The target is armadillo repeat-containing protein 8 from the alga *Alexandrium monilatum*; the chain used here may be one domain of it. Armadillo repeats are short helical units that stack side by side, often forming surfaces where other proteins dock.

Target sequence: MRSCEAGPRRSVAQAGGIAAVLGGMRAVPEDPVVQEAGCLALRNLSCSKENRKAADELNSDYEILQCMWMHAGSAALQETALDALLVLSLPPEQMAETSALELALHAAELHRVEGLHAKVCRLIMHLGKGGKPARAQLADLAAEDFLRRAERAFPESSQVRDAAESARRVLA

The binder was a helical minibinder of 74 residues, and its second and third helices faced the target.

Starting design: SELLEELEEYAEEALDLLENDEVDDPDDLREIRARAKEIIKELDEMSEVSDDPTIKKVAIIAFDVGFMVRQKLA

In silico complex, binder last:
């Protein structure tokens, strides 16, 4: 379930809700329950354009990435965090300046999870829409090799196949 | 370890410089961000073989450095 559902995310709660979630996450970085719940809340709140703008202004991506780094052993948290990053829809160059691709690839190496691999393919696609610096990062980290590895790991998955094919189309 | 102490020293000094507005040159800021990103990768590798709590502490600082560089370049 990758679509961004806009329905219940209220615009009135945008900056306050995002800031409250980030404050909670920063208070207890070692608590995986709070961190996963925080990433899920950021993902859901960022489905609205107003909340996405607030999340960008508060640099939510850095908090999500720190969460991924701190909790590399939790496959569920990795998938939720990566989903939140994708919903944020940050400019590819801004995303490329972070550790997002490194952390996403690492998560997929640690966890053989179909949804996680599909989301890493989608992150690769997103970066592929950027200019030369973002595309250079993809080459440096062998992102095209990952697309093949994901398909081999999940040969029956239409989710992974579709995400990898879309990423290749952008990179071509 | 000696490497971890070096990474910690760099990250803490970088954060201090950013908090006190002691670095303004965009090229220096970008270099600091690139080094923080490298530190995060090195700490990731260390965390596979060590439970030293300093590793997580330095990682948090390195992420904060990246955040602050973005704000100053904005």
């Amino acid at each position: 379930m990758r679509s961004c559902e806009a329905g219940p995310r209220r615009s009135v709660a945008q900056a306050g809700g995002i800031a409250a979630v980030l404050g909670g996450m920063r208070a207890v970085p070692e608590d995986p329950v709070v961190q996963e719940a925080g990433c899920l809340a950021l993902r859901n709140l960022s489905c609205s354009k107003e909340n996405r703008k607030a999340a960008d202004e508060l640099n939510s991506d850095y908090e999500i990435l720190q969460c991924m780094w701190m909790h590399a052993g939790s496959a569920a948290l990795q998938e939720t965090a990566l989903d939140a990053l994708l919903v944020l829809s940050l400019p590819p160059e801004q995303m490329a300046e972070t550790s997002a691709l490194e952390l996403a690839l690492h998560a997929a190496e640690l966890h053989r999870v179909e949804g996680l691999h599909a989301k890493v393919c989608r992150l690769i696609m997103h970066l592929g829409k950027g200019g030369k610096p973002a595309r250079a990062q993809l080459a440096d980290l062998a992102a095209e090799d990952f697309l093949r590895r994901a398909e081999r790991a999940f040969p029956e998955s239409s989710q992974v196949r579709d995400a990898a094919e879309s990423a290749r189309r952008v990179l071509a | 370890s000696e490497l971890l102490e070096e990474l910690e020293e760099y990250a803490e000094e970088a954060l201090d410089l950013l908090e006190n507005d002691e670095v303004d040159d965009p090229d220096d800021l970008r270099e600091i961000r690139a080094r923080a990103k490298e530190i995060i990768k090195e700490l990731d590798e260390m965390s596979e073989v060590s439970d030293d709590p300093t590793i997580k502490k330095v990682a948090i600082i390195a992420f904060d450095v990246g955040f602050m560089v973005r704000q100053k370049l904005a």

The site lay mostly on target helices, with a few loop residues at its edges. Near its middle sat the target's W69, a large aromatic residue touched by I40, L43, D44, I55, K56, A59 and F63 of the binder. To one side, the target's E97 and E102 gave the surface negative charge, met by the binder's R33 and K37. Toward the other end, the target's N59, D61 and Y62 met the binder's F67 and R70. Everything below, structures and outcomes alike, was computed by a model judging the interface; nothing was measured, and whether any of these designs binds is unknown.

## Mutant 1: K37→R + F67→L

Two mutations were made to the starting design, K37→R on helix 2 and F67→L on helix 3. With both applied, binding was predicted to go up, by a large margin, and this mutant became the current lead. K37 had paired its charge with the target's E102 and hydrogen-bonded to the backbone of A96 and T98. R37 gave up those hydrogen bonds but kept the salt bridge and packed against T98, S99 and E102. L67 touched N59 and Y62, just as F67 had. Arginine's larger side chain may have helped by covering more surface, but the two mutations were not separated.

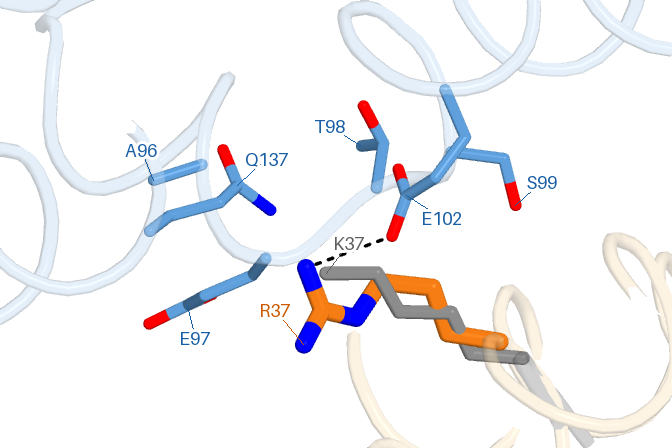
K37→R, with the old side chain in gray, the new one in orange and target residues including T98, S99 and E102 in blue. These views use one predicted model apiece and draw its polar contacts as dashes; the text follows the consensus of the predictions, so the two can differ.

## Mutant 2: R37→W

This mutant changed the new arginine on helix 2 to tryptophan. The predicted consequence was weakened binding, so the current lead stayed as it was. R37 had held the target's E102 through a salt bridge. W37 still packed on T98 and S99 and reached Y62, but it had no charge to offer E102. The likely reason is that aromatic bulk did not make up for the lost charge pairing.

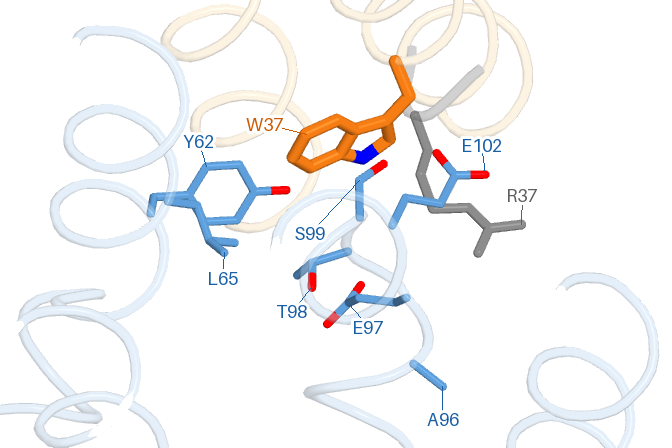
R37→W beside the target's Y62, T98, S99 and E102.

## Mutant 3: R37→S + L67→N

Here R37→S shortened the same helix 2 position, while L67→N put a polar side chain on helix 3. The mutant's grip on the target was predicted to loosen, and by a large margin; the current lead was kept. S37 only grazed E97 and lost both the packing and the salt bridge that R37 had made. N67 still packed on N59 and Y62 and added a hydrogen bond to N59. The binder's K41 formed a salt bridge with E102, yet the outcome was poor. Serine is probably too small and uncharged for this acidic edge, though the share owed to L67→N is unknown.

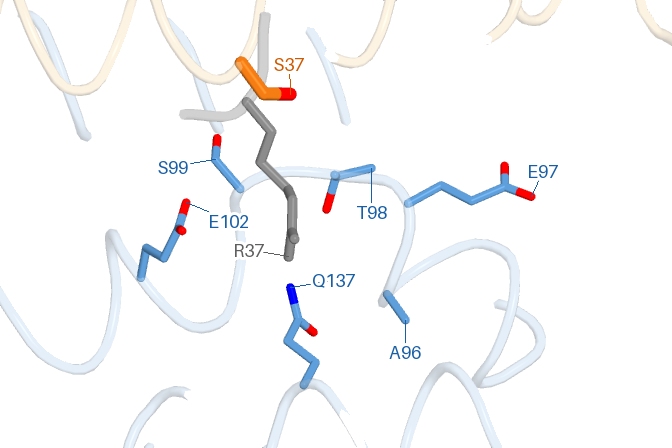
R37→S near the target's E97, T98, S99 and E102.

## Mutant 4: S47→K

S47→K placed a long, charged side chain near the end of helix 2. With it applied, binding was predicted to go up plainly, and K47 was carried into the current lead. S47 had made only slight contact with the target's W69. K47 packed on that tryptophan, and its side chain hydrogen-bonded to the W69 backbone. The added reach probably explains the gain, since serine was too short to do the same.

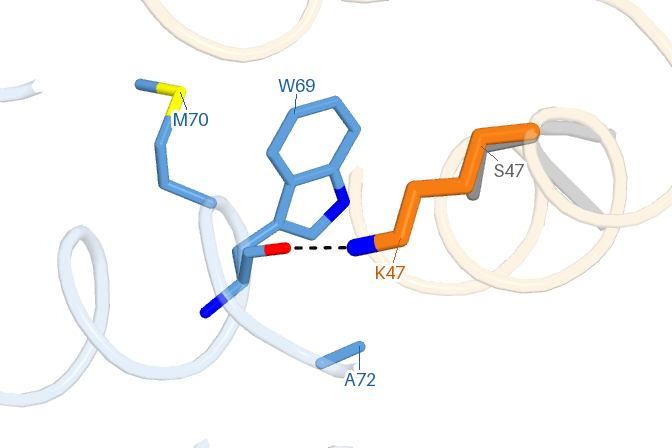
S47→K beside the target's W69, M70 and A72.

## Mutant 5: K47→P

The same position was then changed from lysine to proline. The predicted consequence was weakened binding, and the current lead was unchanged. P47 had no lasting contact with the target, so both the packing on W69 and the side-chain hydrogen bond to its backbone disappeared. The hydrogen bond from the binder's I40 backbone to W69 was lost as well. Proline fits poorly within a helix, and it also lacks lysine's long polar arm; either could account for the loss.

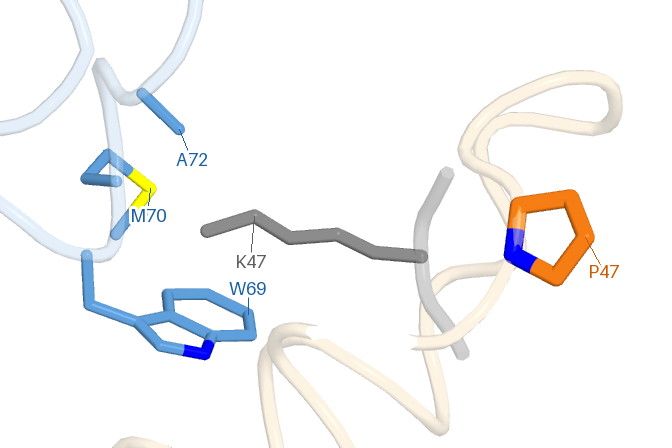
K47→P near the target's W69, M70 and A72.

## Mutant 6: E48→Q

E48→Q removed a negative charge at the end of helix 2 while keeping almost the same size. The mutant's grip on the target was predicted neither to tighten nor to loosen, and the mutation was not carried forward. E48 had packed on the target's H106, which Q48 only grazed. D44 lost its packing on H106 too. Contact with this histidine therefore seemed to contribute little.

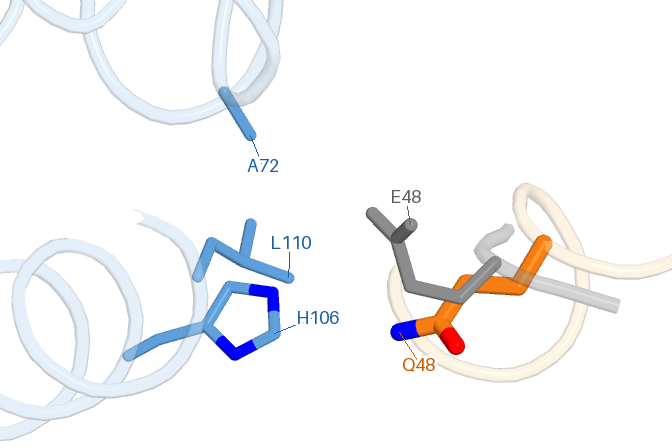
E48→Q near the target's A72, H106 and L110.

## Mutant 7: I40→D + I60→L

I40→D introduced a short acidic side chain on helix 2, and I60→L reshaped a greasy one on helix 3. With both applied, binding was predicted to go down, and the current lead stayed in place. D40 kept the backbone hydrogen bond to the target's W69, which does not depend on the side chain. L60 held M70 and also packed on P29 and Q66. Elsewhere, I55 lost its packing on W69. That loss may have mattered, but the contacts do not show which mutation did the harm.

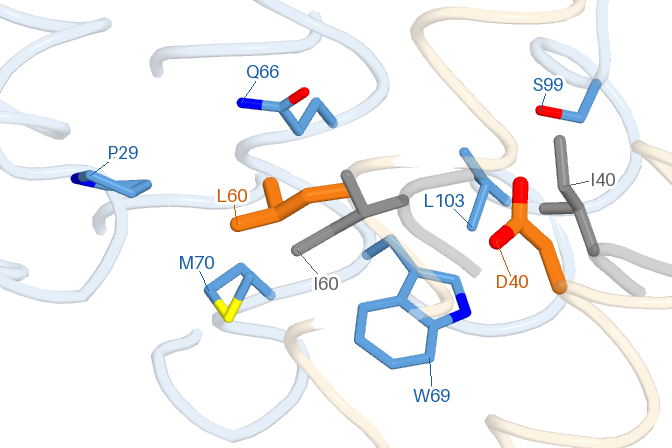
I40→D and I60→L, with the target's P29, Q66, W69, M70 and S99.

## Mutant 8: R37→Y + G66→W

R37→Y put an aromatic residue on helix 2, and G66→W replaced the smallest residue on helix 3 with the largest. The predicted consequence was much weaker binding, and neither mutation was kept. The binder shifted on the target, and neither Y37 nor W66 held a lasting contact. The salt bridge from R37 to E102 was gone, as was the backbone hydrogen bond from G66 to Y62. R33 also lost E97. Tryptophan's bulk in place of glycine may have pushed the helix away, but the loss of charge at position 37 cannot be separated from it.

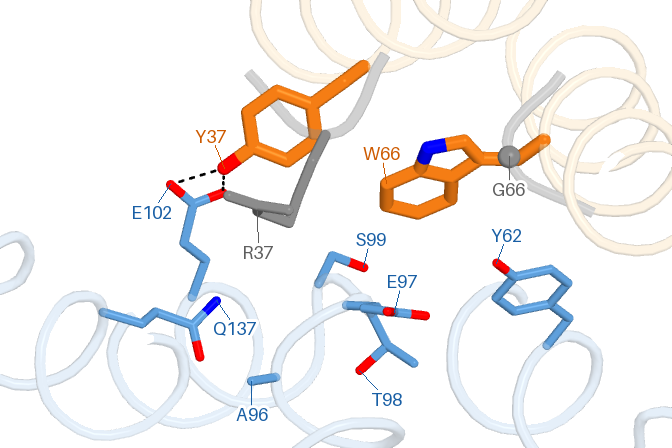
R37→Y and G66→W, with the target's Y62, E97, T98 and E102.

## Mutant 9: R70→T

R70→T replaced a long, positively charged side chain near the end of helix 3 with a short, neutral one. The mutant's grip on the target was predicted to loosen by a large margin, and the current lead was retained. R70 had formed salt bridges with D61 and E97, hydrogen-bonded to N59, and packed on Y62 and Q94. T70 kept only Y62, through packing and a hydrogen bond. The loss of positive charge between two acidic target residues is the likely cause.

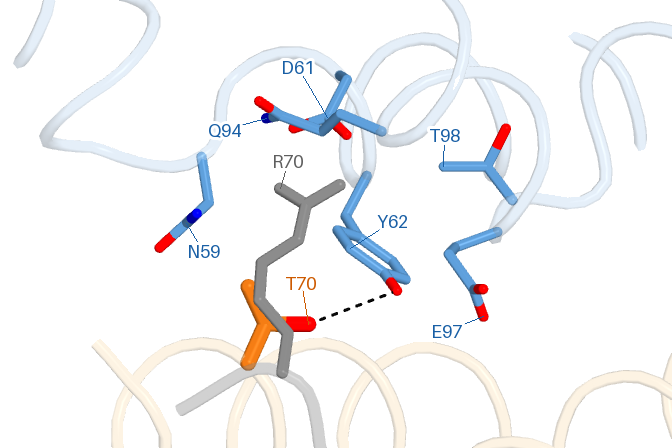
R70→T near the target's N59, D61, Y62, Q94 and E97.

## Mutant 10: I40→T

I40→T made a helix 2 position smaller and more polar. With it applied, binding was predicted to go down, and I40 remained in the current lead. T40 kept the backbone hydrogen bond to the target's W69. Nearby, R37 exchanged packing on S99 for packing on E97. These small changes do not explain the result.

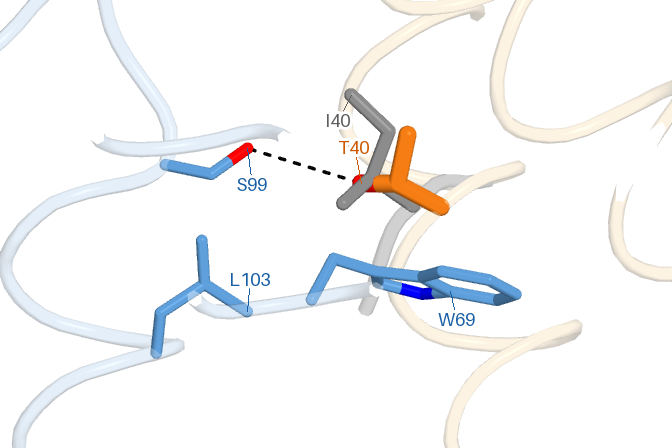
I40→T beside the target's W69, S99 and L103.

## Mutant 11: E48→W + F63→Y

E48→W placed a large aromatic residue at the end of helix 2, and F63→Y added a hydroxyl group to an aromatic residue on helix 3. The predicted consequence was weakened binding, and the current lead did not change. W48 packed on the target's A72, H106 and L110, more than E48 had touched, and Y63 kept the contacts of F63 with L65, Q66 and W69. However, R37 lost its salt bridge with E102, and R33 lost its packing on E97. Weaker hold on the acidic edge is a plausible reason, though neither mutation can be blamed alone.

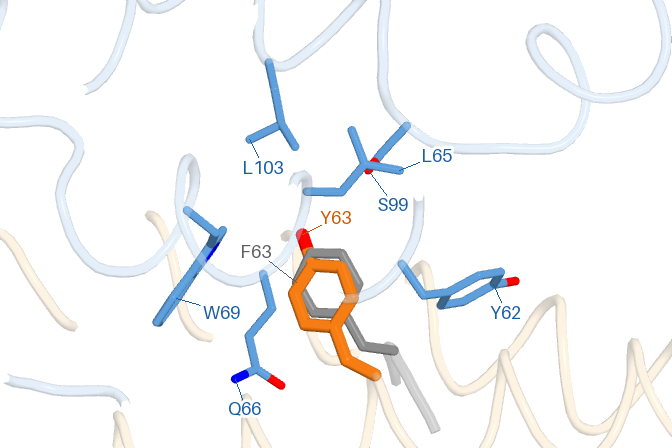
F63→Y among the target's L65, Q66, W69 and L103.

## Mutant 12: F63→W + R70→M

F63→W enlarged the aromatic residue on helix 3, and R70→M removed the charge farther along it. The mutant's grip on the target was predicted to loosen by a large margin, and the current lead stood. The model could not place the binder reliably, so its new contacts cannot be read. Before the change, F63 had packed on L65, Q66 and W69, while R70 had paired with D61 and E97. Methionine cannot replace that charge, which may explain part of the loss; the effect of F63→W remains unclear.

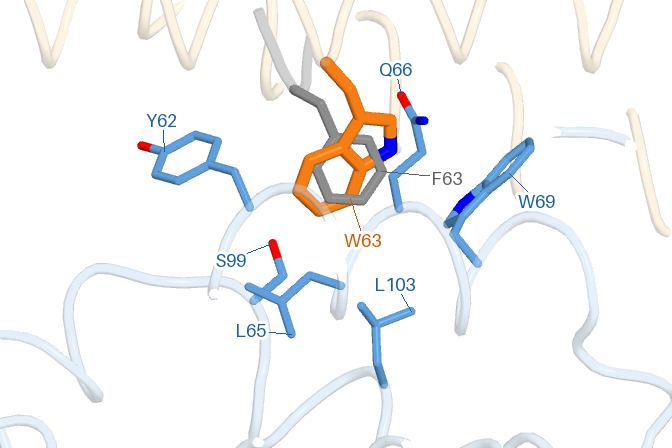
F63→W near the target's L65, Q66, W69 and L103.

## Mutant 13: E45→Q

E45→Q neutralized an acidic residue on helix 2. With it applied, binding was predicted to stay flat, and the mutation was not carried forward. Neither E45 nor Q45 held a lasting contact with the target, which probably explains why the change mattered so little.

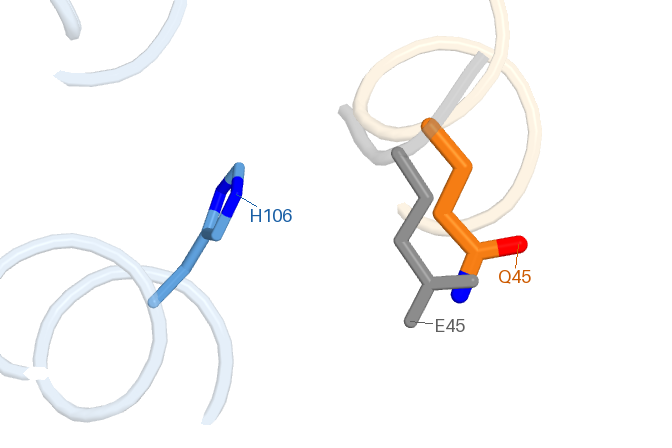
E45→Q, with the target's H106.

## Mutant 14: I40→E + D44→A

Two helix 2 positions changed together: I40→E gained a longer acidic side chain, and D44→A lost one. The predicted consequence was plainly strengthened binding, and both mutations entered the current lead. E40 kept the backbone hydrogen bond to the target's W69 and added a hydrogen bond to S99. A44 still packed on W69 but gave up D44's contacts with H106. K47 also hydrogen-bonded to the backbone of M70, and K56 packed on E30. The new polar contact with S99 may have helped, but the pair was not separated.

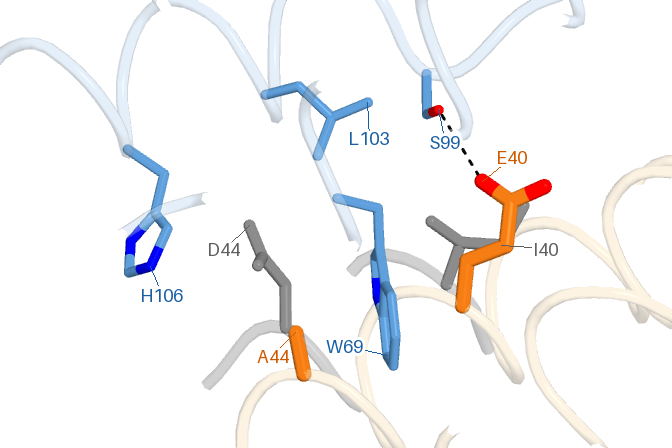
I40→E and D44→A, with the target's W69, S99, L103 and H106.

## Mutant 15: E40→D + L43→M

E40→D shortened the new acidic side chain, and L43→M exchanged one greasy residue for a more flexible one. The mutant's grip on the target was predicted to loosen by a large margin, and the current lead was kept. D40 only grazed W69 and S99, losing both hydrogen bonds made by E40. M43 still packed on W69, but the neighboring A44 no longer did. Aspartate's shorter reach is a likely contributor, with some doubt left by L43→M.

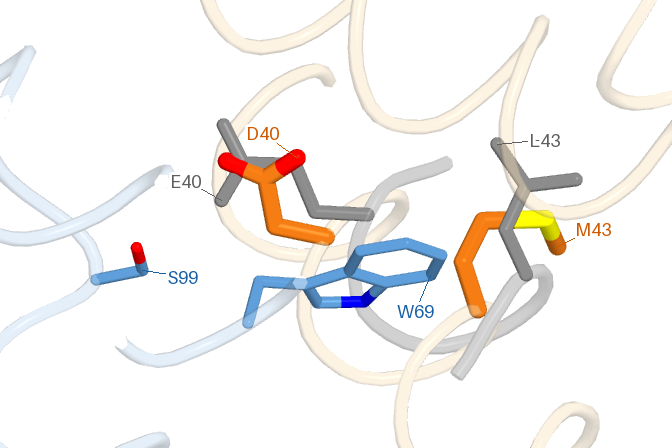
E40→D and L43→M beside the target's W69 and S99.

## Mutant 16: R33→F + D64→P

R33→F replaced a charged residue on helix 2 with an aromatic one, and D64→P put proline into helix 3. With both applied, binding was predicted to go down by a large margin, and neither was kept. F33 still packed on the target's E97 but could not form R33's salt bridge with it. P64 lost the salt bridge that D64 had made with R26. The loss of two charge pairs is a plausible cause, although proline may also have disturbed the helix.

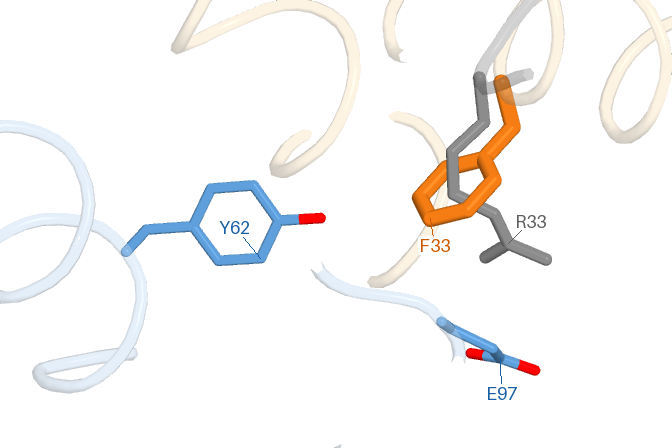
R33→F near the target's Y62 and E97.

## What this target wants

The best design was therefore the lead from mutant 14, carrying K37→R, I40→E, D44→A, S47→K and F67→L. Its binding was predicted to be far stronger than that of the starting design.

Best design: SELLEELEEYAEEALDLLENDEVDDPDDLREIRARAREIEKELAEMKEVSDDPTIKKVAIIAFDVGLMVRQKLA

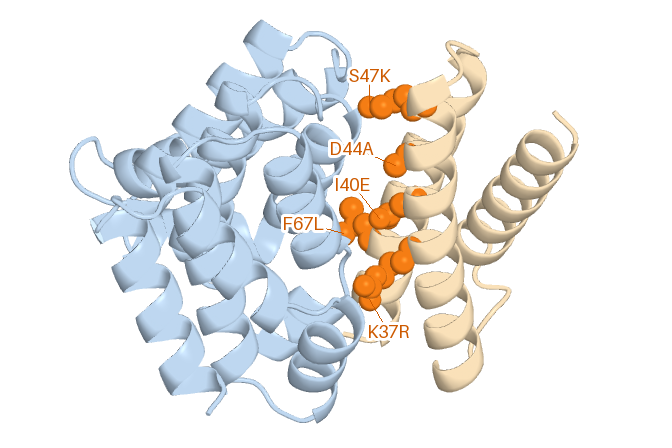
The whole complex, with the target in pale blue, the binder in pale orange and the side chains that differ from the start as orange spheres.

The predictions favor long, positively charged side chains facing the target's acidic residues. Arginine at 37 served E102 best: tryptophan alone was worse, and serine and tyrosine fared badly, though each came with a second mutation. Arginine at 70 deserves protection, since threonine alone cost a great deal. R33, facing E97, probably does too, but its one replacement was paired with D64→P.

Around W69, the predictions favor lysine at 47, ahead of both serine and proline. They also favor keeping the greasy residues that pack there. Phenylalanine at 63 is the safer choice, as tyrosine and tryptophan both appeared in weaker mutants, though never alone. At 40, glutamate looks best, because its reach to S99 was not matched by aspartate or threonine; its gain, however, arrived together with D44→A. Leucine at 67 is compatible with strong predicted binding, but its own effect was never isolated.

Contact with H106 appears dispensable: it weakened in mutant 6 without a predicted cost, and the best design lacks D44's contacts with it. Glutamine was tolerated at 45 and 48, so those positions offer some freedom. The main things to avoid are losing positive charge at 37 or 70 and placing proline at 47. Bulk at 66 and proline at 64 are also best avoided, more tentatively, because each was tested only alongside another mutation.